# Antibody Fv design against a Caballeronia YggL family protein

The starting design was an antibody Fv modelled against the helices and adjoining loops of a YggL family protein from an unclassified Caballeronia. All structures and binding effects described here were computed, not measured.

Target sequence: MAKNYNRRQRKKLHLGEFQELVFRARAQLVQALDAEQIDILIDTFLEECVEANGMLVCGGINEDGLAFCVQSERLRGSATDSQREIMRQWLEGRPEFIDIEISALMDGWYGYPDD

Starting design: VH: DVQLQESGPSLVKPSQTLSLTCSVTGDPIKVLIWSWIRKFPGNRLEYMGYVLLSGNAIYNPSLKSRISITRDTSKNQYYLDLNSVTTEDTATYYCANYSLRYWGQGTLVTVSA VL: DIVLTQSPATLSVTPGNSVSLSCRASQSVYLFVHWYQQKSHESPRLLIKAATFRLSGIPSRFSGSGSGTDFTLSINSVETEDFGMYFCQQALTRLGTFGGGTKLEIK

Folding the sequences together gives this model.
Amino acid sequence: MAKNYNRRQRKKLHLGEFQELVFRARAQLVQALDAEQIDILIDTFLEECVEANGMLVCGGINEDGLAFCVQSERLRGSATDSQREIMRQWLEGRPEFIDIEISALMDGWYGYPDD
Amino acid sequence: DVQLQESGPSLVKPSQTLSLTCSVTGDPIKVLIWSWIRKFPGNRLEYMGYVLLSGNAIYNPSLKSRISITRDTSKNQYYLDLNSVTTEDTATYYCANYSLRYWGQGTLVTVSA
Amino acid sequence: DIVLTQSPATLSVTPGNSVSLSCRASQSVYLFVHWYQQKSHESPRLLIKAATFRLSGIPSRFSGSGSGTDFTLSINSVETEDFGMYFCQQALTRLGTFGGGTKLEIK
């Protein structure tokens, strides 16, 4: 059951208009890369995909692939569907990745319930 | 489905600026990083550059001083300006998305006195 | 300065037979070669990503192989719609370079 919260309560609880949305990005590498290649790939990813498009990320790229949680760089801001699509298209345009998965936007504080 | 279409002059005089427009219709969210590629007579392809949604562009070093790739996201239009053209810039010009999966039909530009 | 050399320049084949198109890089590009088809009066069409990964909607008669410097596009049982130009592209570097193409024509 949804509870009616006033504006102050919603702000403190990160509900309604104060929700902060995030998404997950995952991809597999087409082949293993050495440590120097991974560093260069991470730097390029951060420059062209993340920083250029107002994102912040937590995660990494390793021998098994790419996995990041993605949020807005704006304080208290939400990630957007445009940022999801930018991430998808950037990963699709790189030769290193296959099996790209970009999640729906989800609550960064509460997440989605498991079913 | 997304469609890309190049437009602009088919004839440009040497030393002038070649200016082309790429218009994106259908599903423009599918093209958020934009590329320009050209094909010379004799079937040689050259990747000219791409522009990110931020407006940052990456240019082919051989064209760096002459090329500008820009955008007007409110019109879903993307622009190529190539300065100081010569007859060697005669080619078919294509716009495409970053992965080079979606391409425009191509437009032939002839540089001739 | 990565140069891709495609051979042969022209390949004549009778429909129903199989062919292999070669792409050789001047230095290792790992698996980072893409293959494109361009038919007369059409735009290029991406067939194979990263040497072996066929895109959705591309017929299974197309396959890619190779790594390092030597790459092959194979077409099993060529069909009449397959005639046209085939290009490889290295994608190791930004703004990757293309090969000179192989023309596939009817024998």
């Amino acid at each position: 059951m949804a509870k009616n919260y006033n504006r102050r309560q919603r702000k403190k609880l990160h509900l309604g208009e104060f929700q902060e949305l995030v998404f997950r990005a995952r991809a597999q590498l087409v082949q293993a890369l050495d440590a120097e290649q991974i560093d260069i790939l991470i730097d390029t990813f951060l420059e062209e995909c993340v920083e250029a498009n107002g994102m912040l990320v937590c995660g990494g790229i390793n021998e098994d692939g790419l996995a990041f949680c993605v949020q807005s760089e704006r304080l208290r801001g939400s990630a957007t569907d445009s940022q999801r699509e930018i991430m998808r298209q950037w990963l699709e345009g790189r030769p290193e990745f296959i099996d790209i998965e970009i999640s729906a936007l989800m609550d960064g504080w509460y997440g989605y319930p498991d079913d | 489905d997304v469609q890309l279409q190049e437009s602009g002059p088919s004839l440009v005089k040497p030393s002038q600026t070649l200016s082309l427009t790429c218009s994106v219709t259908g599903d423009p969210i599918k093209v958020l990083i934009w590329s320009w590629i050209r094909k010379f007579p004799g079937n040689r392809l050259e990747y000219m550059g791409y522009v990110l949604l931020s407006g940052n562009a990456i240019y082919n070093p051989s064209l760096k001083s002459r090329i500008s790739i820009t955008r007007d996201t409110s019109k879903n239009q993307y622009y190529l300006d190539l300065n100081s053209v010569t007859t060697e810039d005669t080619a078919t010009y294509y716009c495409a998305n970053y992965s080079l999966r979606y391409w425009g039909q191509g437009t032939l530009v002839t540089v001739s006195a | 300065d990565i140069v891709l050399t495609q051979s042969p320049a022209t390949l004549s084949v009778t429909p129903g037979n199989s062919v292999s198109l070669s792409c050789r890089a001047s230095q290792s590009v790992y698996l980072f070669v893409h293959w494109y088809q361009q038919k007369s009066h059409e735009s290029p069409r991406l067939l194979i990503k990263a040497a072996t990964f066929r895109l959705s909607g591309i017929p299974s008669r197309f396959s890619g192989s190779g790594s390092g410097t030597d790459f092959t596009l194979s077409i099993n049982s060529v069909e009449t719609e397959d005639f046209g130009m085939y290009f490889c592209q290295q994608a190791l570097t930004r703004l990757g370079t293309f090969g000179g193409g192989t023309k596939l024509e009817i024998k």

Numbering is sequential along each chain. Binder residues carry VH or VL, and all others belong to the target.

VH initially lay against helical residues Glu48, Glu85, Ile86, Gln89 and Trp90, with CDR-H1 making backbone hydrogen bonds to Gln89. VL covered the loops around Val30 and Pro95, and VL Arg94 formed salt bridges with Glu47 and Glu48.

Step 1. With VH isoleucine 33 to leucine, leucine 52 to serine, serine 54 to aspartate and serine 99 to aspartate, the variant was predicted to be strongly affinity-reducing. It could not be placed reliably on the target. VH Ile33 had rested on Trp90 and VH Leu52 on Glu48. The new aspartates may have been repelled by nearby Glu48 and Glu92.

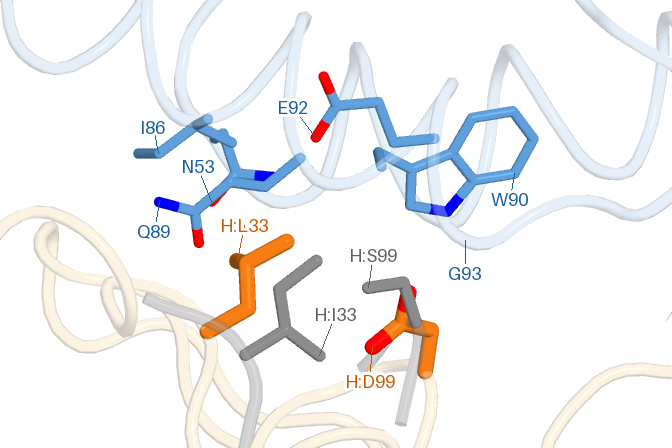
VH isoleucine 33 to leucine and serine 99 to aspartate near target Trp90 and Glu92, with old side chains gray, new ones orange and target residues blue. Each close-up shows one of several predicted models, with close polar atoms joined by dashes; some don't hold up in repeat predictions, and the text doesn't count them.

Step 2. After VH isoleucine 58 to glycine and serine 99 to arginine, plus VL leucine 31 to valine and phenylalanine 32 to tyrosine, the binder showed a large predicted loss in affinity. No dependable pose emerged. The two VL residues had covered Val30, Gln31, Pro95 and Glu96, while the VH pair had only grazed the target. The cause could not be isolated.

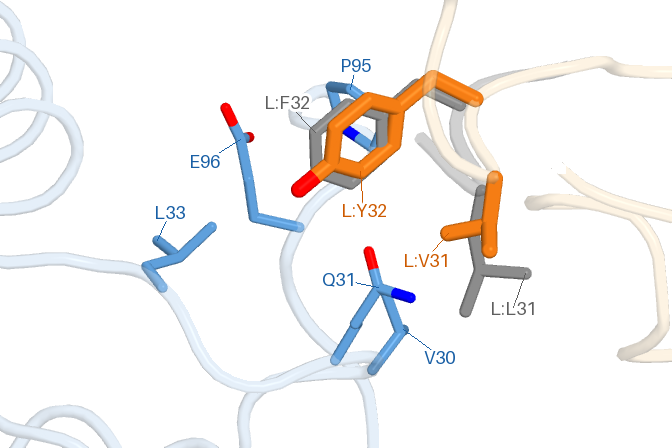
VL phenylalanine 32 to tyrosine and leucine 31 to valine near target Val30, Gln31 and Pro95.

Step 3. With VH leucine 53 to asparagine and VL tyrosine 30 to glycine, predicted binding went up. VH Asn53 kept the contact with Ile86 and added a hydrogen bond to the target's Asn53, suggesting that an amide suited this partly polar spot. That may have outweighed the lost hydrogen bonds from VL Tyr30 to Gln37 and VH Tyr50 to Glu48. This variant became the parent sequence.

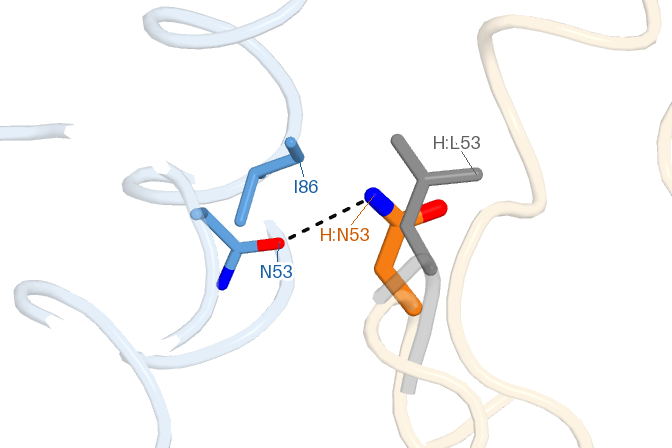
VH leucine 53 to asparagine beside target Asn53 and Ile86.

Step 4. VH tyrosine 98 to leucine with VL lysine 49 to glutamate sharply lowered predicted affinity. The binding pose became uncertain. VH Tyr98 had lain against Trp90 and Gly93, and framework residue VL Lys49 had hydrogen-bonded to the backbone of Glu92, Arg94 and Phe97. Glutamate cannot donate such bonds to carbonyl oxygens, a plausible reason for the loss.

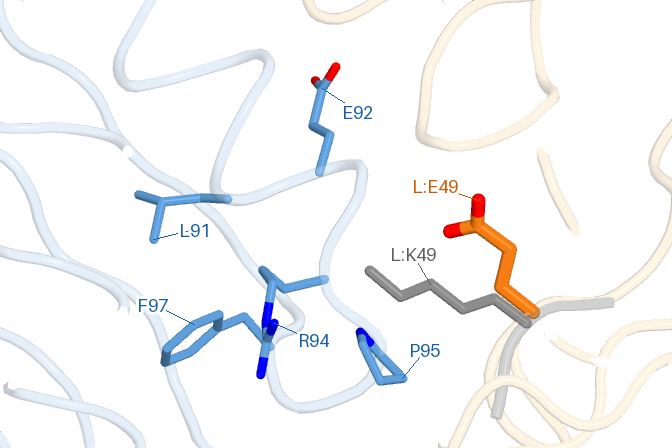
VL lysine 49 to glutamate, overlaid on the parent's pose, near target Glu92, Arg94 and Phe97.

Step 5. The variant carrying VL glycine 30 to leucine and leucine 31 to valine was affinity-neutral in the model. VL Leu30 only brushed Gln31 and Gln37. VL Val31 still touched Gln31 but lost its backbone hydrogen bond, apparently at little net cost. The parent sequence was kept.

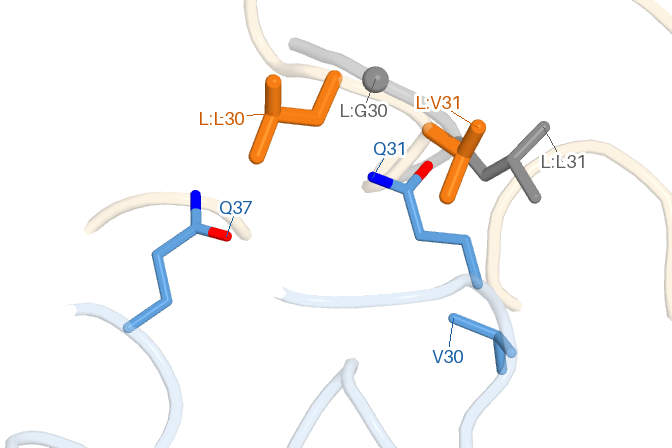
VL leucine 31 to valine and glycine 30 to leucine near target Gln31 and Gln37.

Step 6. After VH valine 31 to threonine, isoleucine 33 to leucine and tyrosine 98 to phenylalanine, plus VL leucine 31 to phenylalanine, predicted affinity fell far below the parent's. VH Leu33 gained contacts with Ile86 and Gln89, and VH Phe98 kept the tyrosine's partners. However, VL Phe31 lost the backbone bond to Gln31, and VL Phe32 slipped off Val30 and Gln31. These shifts did not fully explain so large a drop.

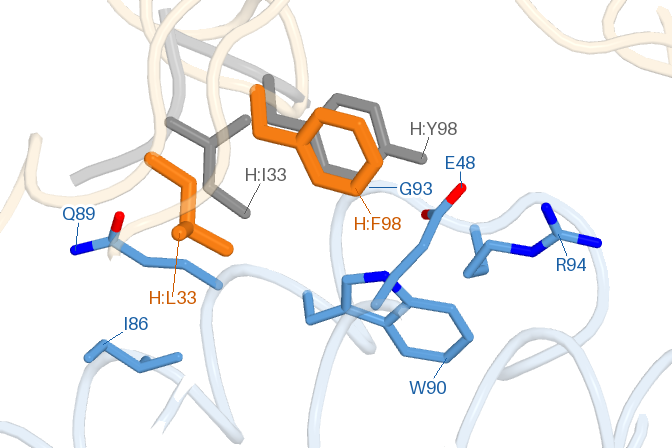
VH tyrosine 98 to phenylalanine and isoleucine 33 to leucine around target Gln89, Trp90 and Gly93.

Step 7. With VH isoleucine 29 to phenylalanine, valine 31 to isoleucine, leucine 52 to isoleucine and tyrosine 98 to methionine, modelled binding went down. VH Ile31 took over the packing of VH Leu32 against Glu85 and Ile86, and VH positions 29 and 32 lost their backbone bonds to Gln89. VH Met98 scarcely reached Trp90. A displaced CDR-H1 and the missing ring could both have contributed.

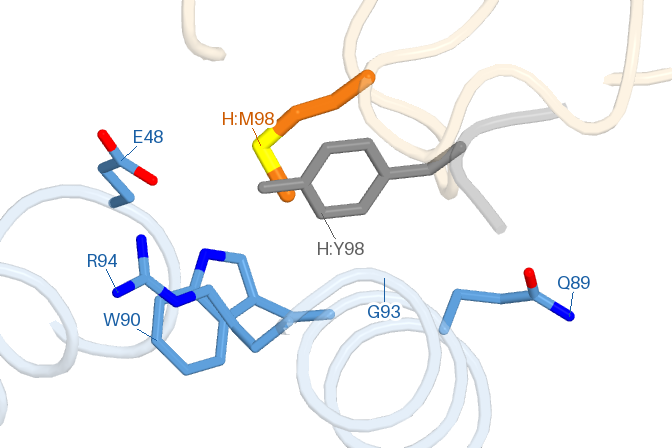
VH tyrosine 98 to methionine near target Trp90 and Gly93.

Step 8. VH lysine 30 to glutamine with VL phenylalanine 32 to lysine lowered predicted affinity. VH Gln30 preserved the backbone bond to Gln89. VL Lys32 gained a salt bridge with Glu96 but left Val30 and Gln31, suggesting that a charge pair was a poor trade for the ring's broad coverage.

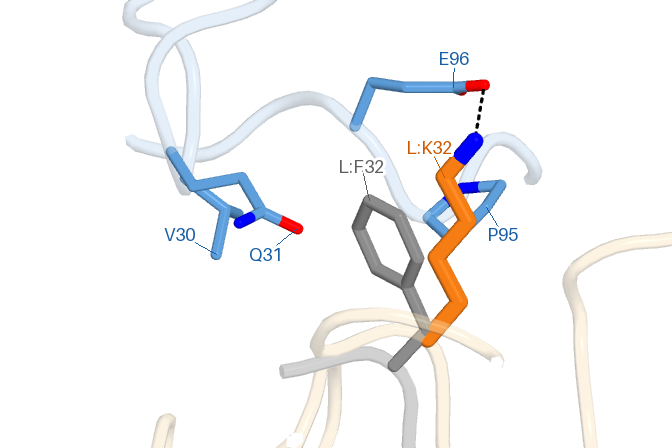
VL phenylalanine 32 to lysine among target Val30, Gln31, Pro95 and Glu96.

Step 9. Combining VH serine 99 to glycine with VL phenylalanine 32 to threonine was computed to be affinity-reducing. VH Gly99 gave up contact with Glu92, and VL Thr32 reached only Pro95, probably being too short to span both target loops. The hydrogen bond from VH Asn53 also disappeared.

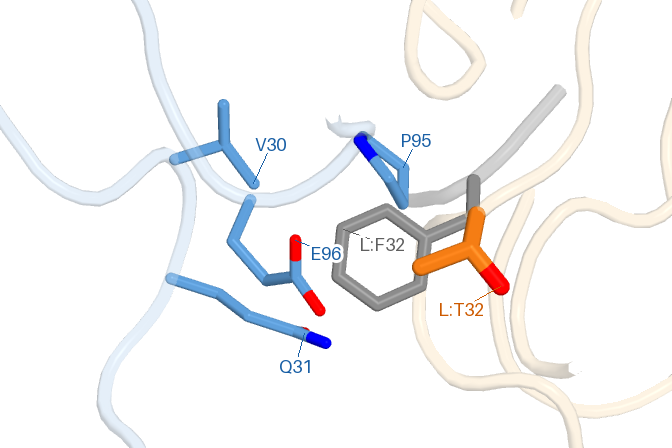
VL phenylalanine 32 to threonine near target Val30 and Pro95.

Step 10. After VH isoleucine 33 to alanine, leucine 52 to arginine and tyrosine 98 to alanine, plus VL lysine 49 to arginine, the binder showed a steep predicted loss in affinity. No trustworthy pose remained. The alanines removed two side chains that had flanked Trp90. VL Arg49 kept the positive charge, but its broader tip may have fitted the lysine's backbone site poorly.

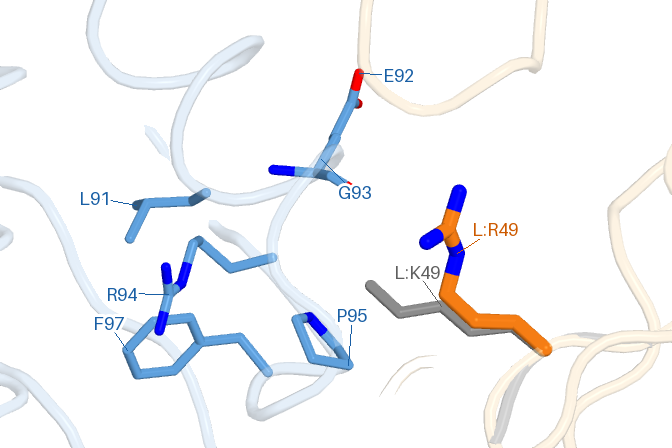
VL lysine 49 to arginine, overlaid on the parent's pose, near target Glu92, Arg94 and Phe97.

Step 11. With VH leucine 32 to tyrosine, asparagine 53 to tyrosine and tyrosine 98 to phenylalanine, plus VL phenylalanine 32 to tyrosine, predicted binding stayed about level. VH Tyr32 added a hydrogen bond to Ser82 while VH Tyr53 lost the one to target Asn53, so the two may have cancelled. The other two rings retained their contacts. The parent sequence stood.

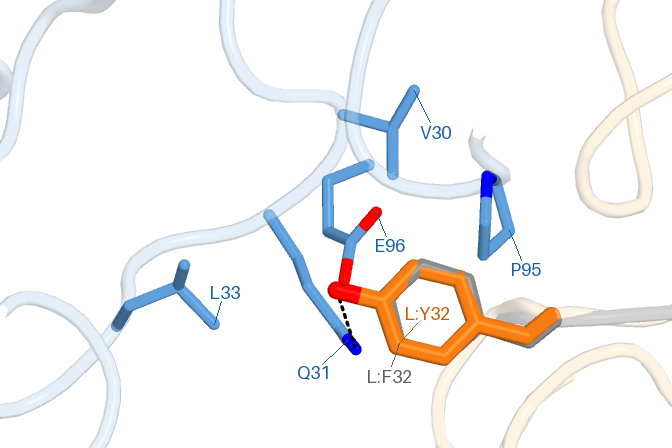
VL phenylalanine 32 to tyrosine among target Val30, Gln31, Pro95 and Glu96.

Step 12. VH isoleucine 58 to tyrosine with VH tyrosine 98 to phenylalanine raised predicted affinity. VH Ile58 had hardly reached Glu48, whereas the longer tyrosine lay against it and hydrogen-bonded to it. VH Phe98 still covered Trp90 and Gly93, making the new bond the likelier explanation, though neither mutation was tested alone. Both entered the parent sequence.

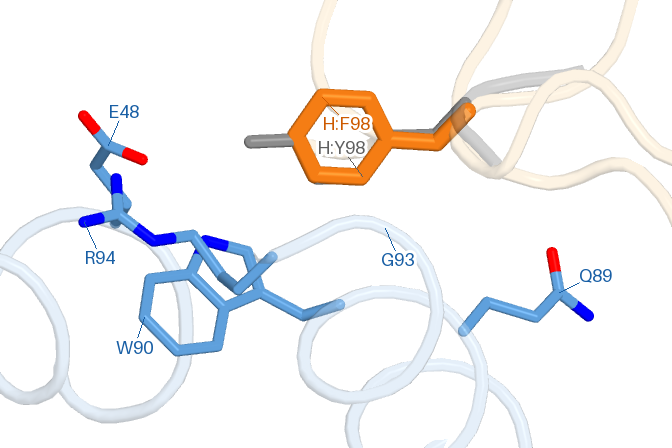
VH tyrosine 98 to phenylalanine beside target Trp90 and Gly93.

Step 13. The variant with VH serine 99 to asparagine and VL arginine 94 to lysine was predicted to be affinity-reducing. VH Asn99 still touched Glu92. VL Lys94 kept the salt bridge with Glu48 and shed a close like-charge approach to the target's Arg94. The contacts did not account for the decline.

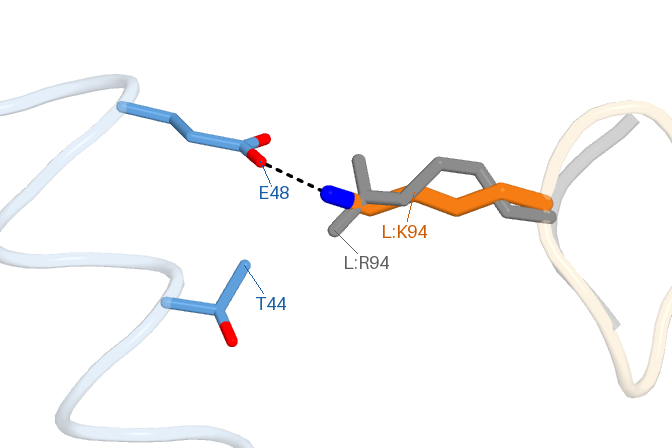
VL arginine 94 to lysine near target Thr44 and Glu48.

Step 14. After VH leucine 52 to valine and VL leucine 31 to tyrosine, the binder showed a large loss in modelled affinity. VL Tyr31 retained the contacts with Gln31. The shorter VH Val52 largely withdrew from Glu48, and VH Tyr58 lost its hydrogen bond there, although VH Tyr50 gained one. Rearrangement around Glu48 was a possible cause.

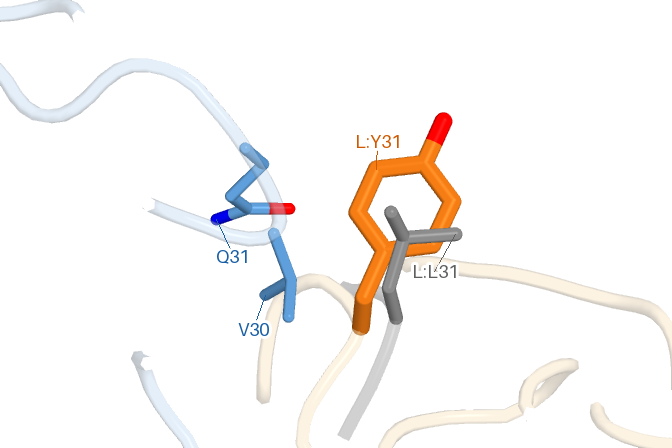
VL leucine 31 to tyrosine near target Val30 and Gln31.

Step 15. With VH isoleucine 29 to serine, leucine 32 to tyrosine and tryptophan 34 to leucine, plus VL phenylalanine 32 to tyrosine, predicted binding went up. VH Tyr32 again reached Ser82 with a hydrogen bond, this time with VH Asn53 intact, which may explain the contrast with step 11. VH Ser29 left Glu85 but kept its backbone bond to Gln89. VL Tyr32 matched the old ring's contacts, and VH position 34 had no stable target contact before or after. All four mutations were retained.

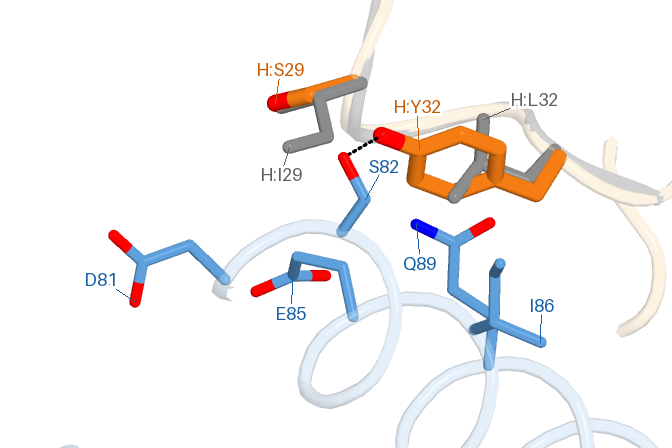
VH leucine 32 to tyrosine and isoleucine 29 to serine near target Ser82, Glu85 and Gln89.

The best design combined steps 3, 12 and 15. It had a confidently modelled interface and was predicted to bind far better than the start.

Final design: VH: DVQLQESGPSLVKPSQTLSLTCSVTGDPSKVYILSWIRKFPGNRLEYMGYVLNSGNAYYNPSLKSRISITRDTSKNQYYLDLNSVTTEDTATYYCANFSLRYWGQGTLVTVSA VL: DIVLTQSPATLSVTPGNSVSLSCRASQSVGLYVHWYQQKSHESPRLLIKAATFRLSGIPSRFSGSGSGTDFTLSINSVETEDFGMYFCQQALTRLGTFGGGTKLEIK

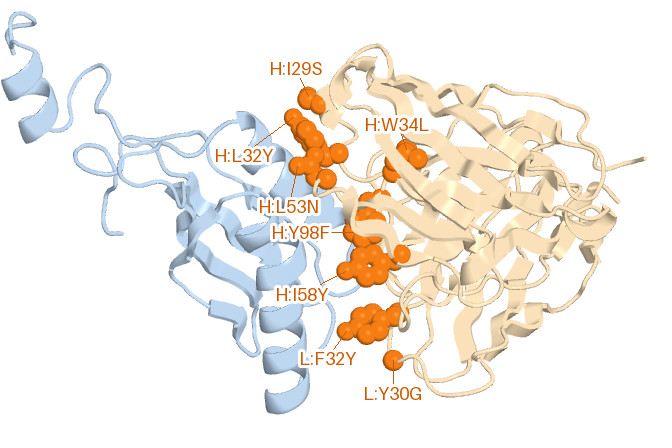
The final complex, with the target pale blue, the binder pale orange and side chains differing from the start as orange spheres.

On the target's helices, the predictions favored CDR-H1 backbone bonds to Gln89, with VH Ile33 and an aromatic ring at VH 98 against Trp90. They also favored neutral hydrogen-bonding side chains: VH Tyr32 for Ser82, VH Asn53 for target Asn53 and VH Tyr58 for Glu48, which VH Leu52 and VL Arg94 also engaged. On the loops, they favored an aromatic ring at VL 32 spanning Val30 and Pro95, and VL Lys49 bonding to the target backbone.

The predictions argued against non-aromatic residues at VH 98 or VL 32, bulky rings at VL 31, and replacing VH Ile33, VH Leu52, VH Ser99 or VL Lys49. Every step changed several residues, so these preferences remain inferences.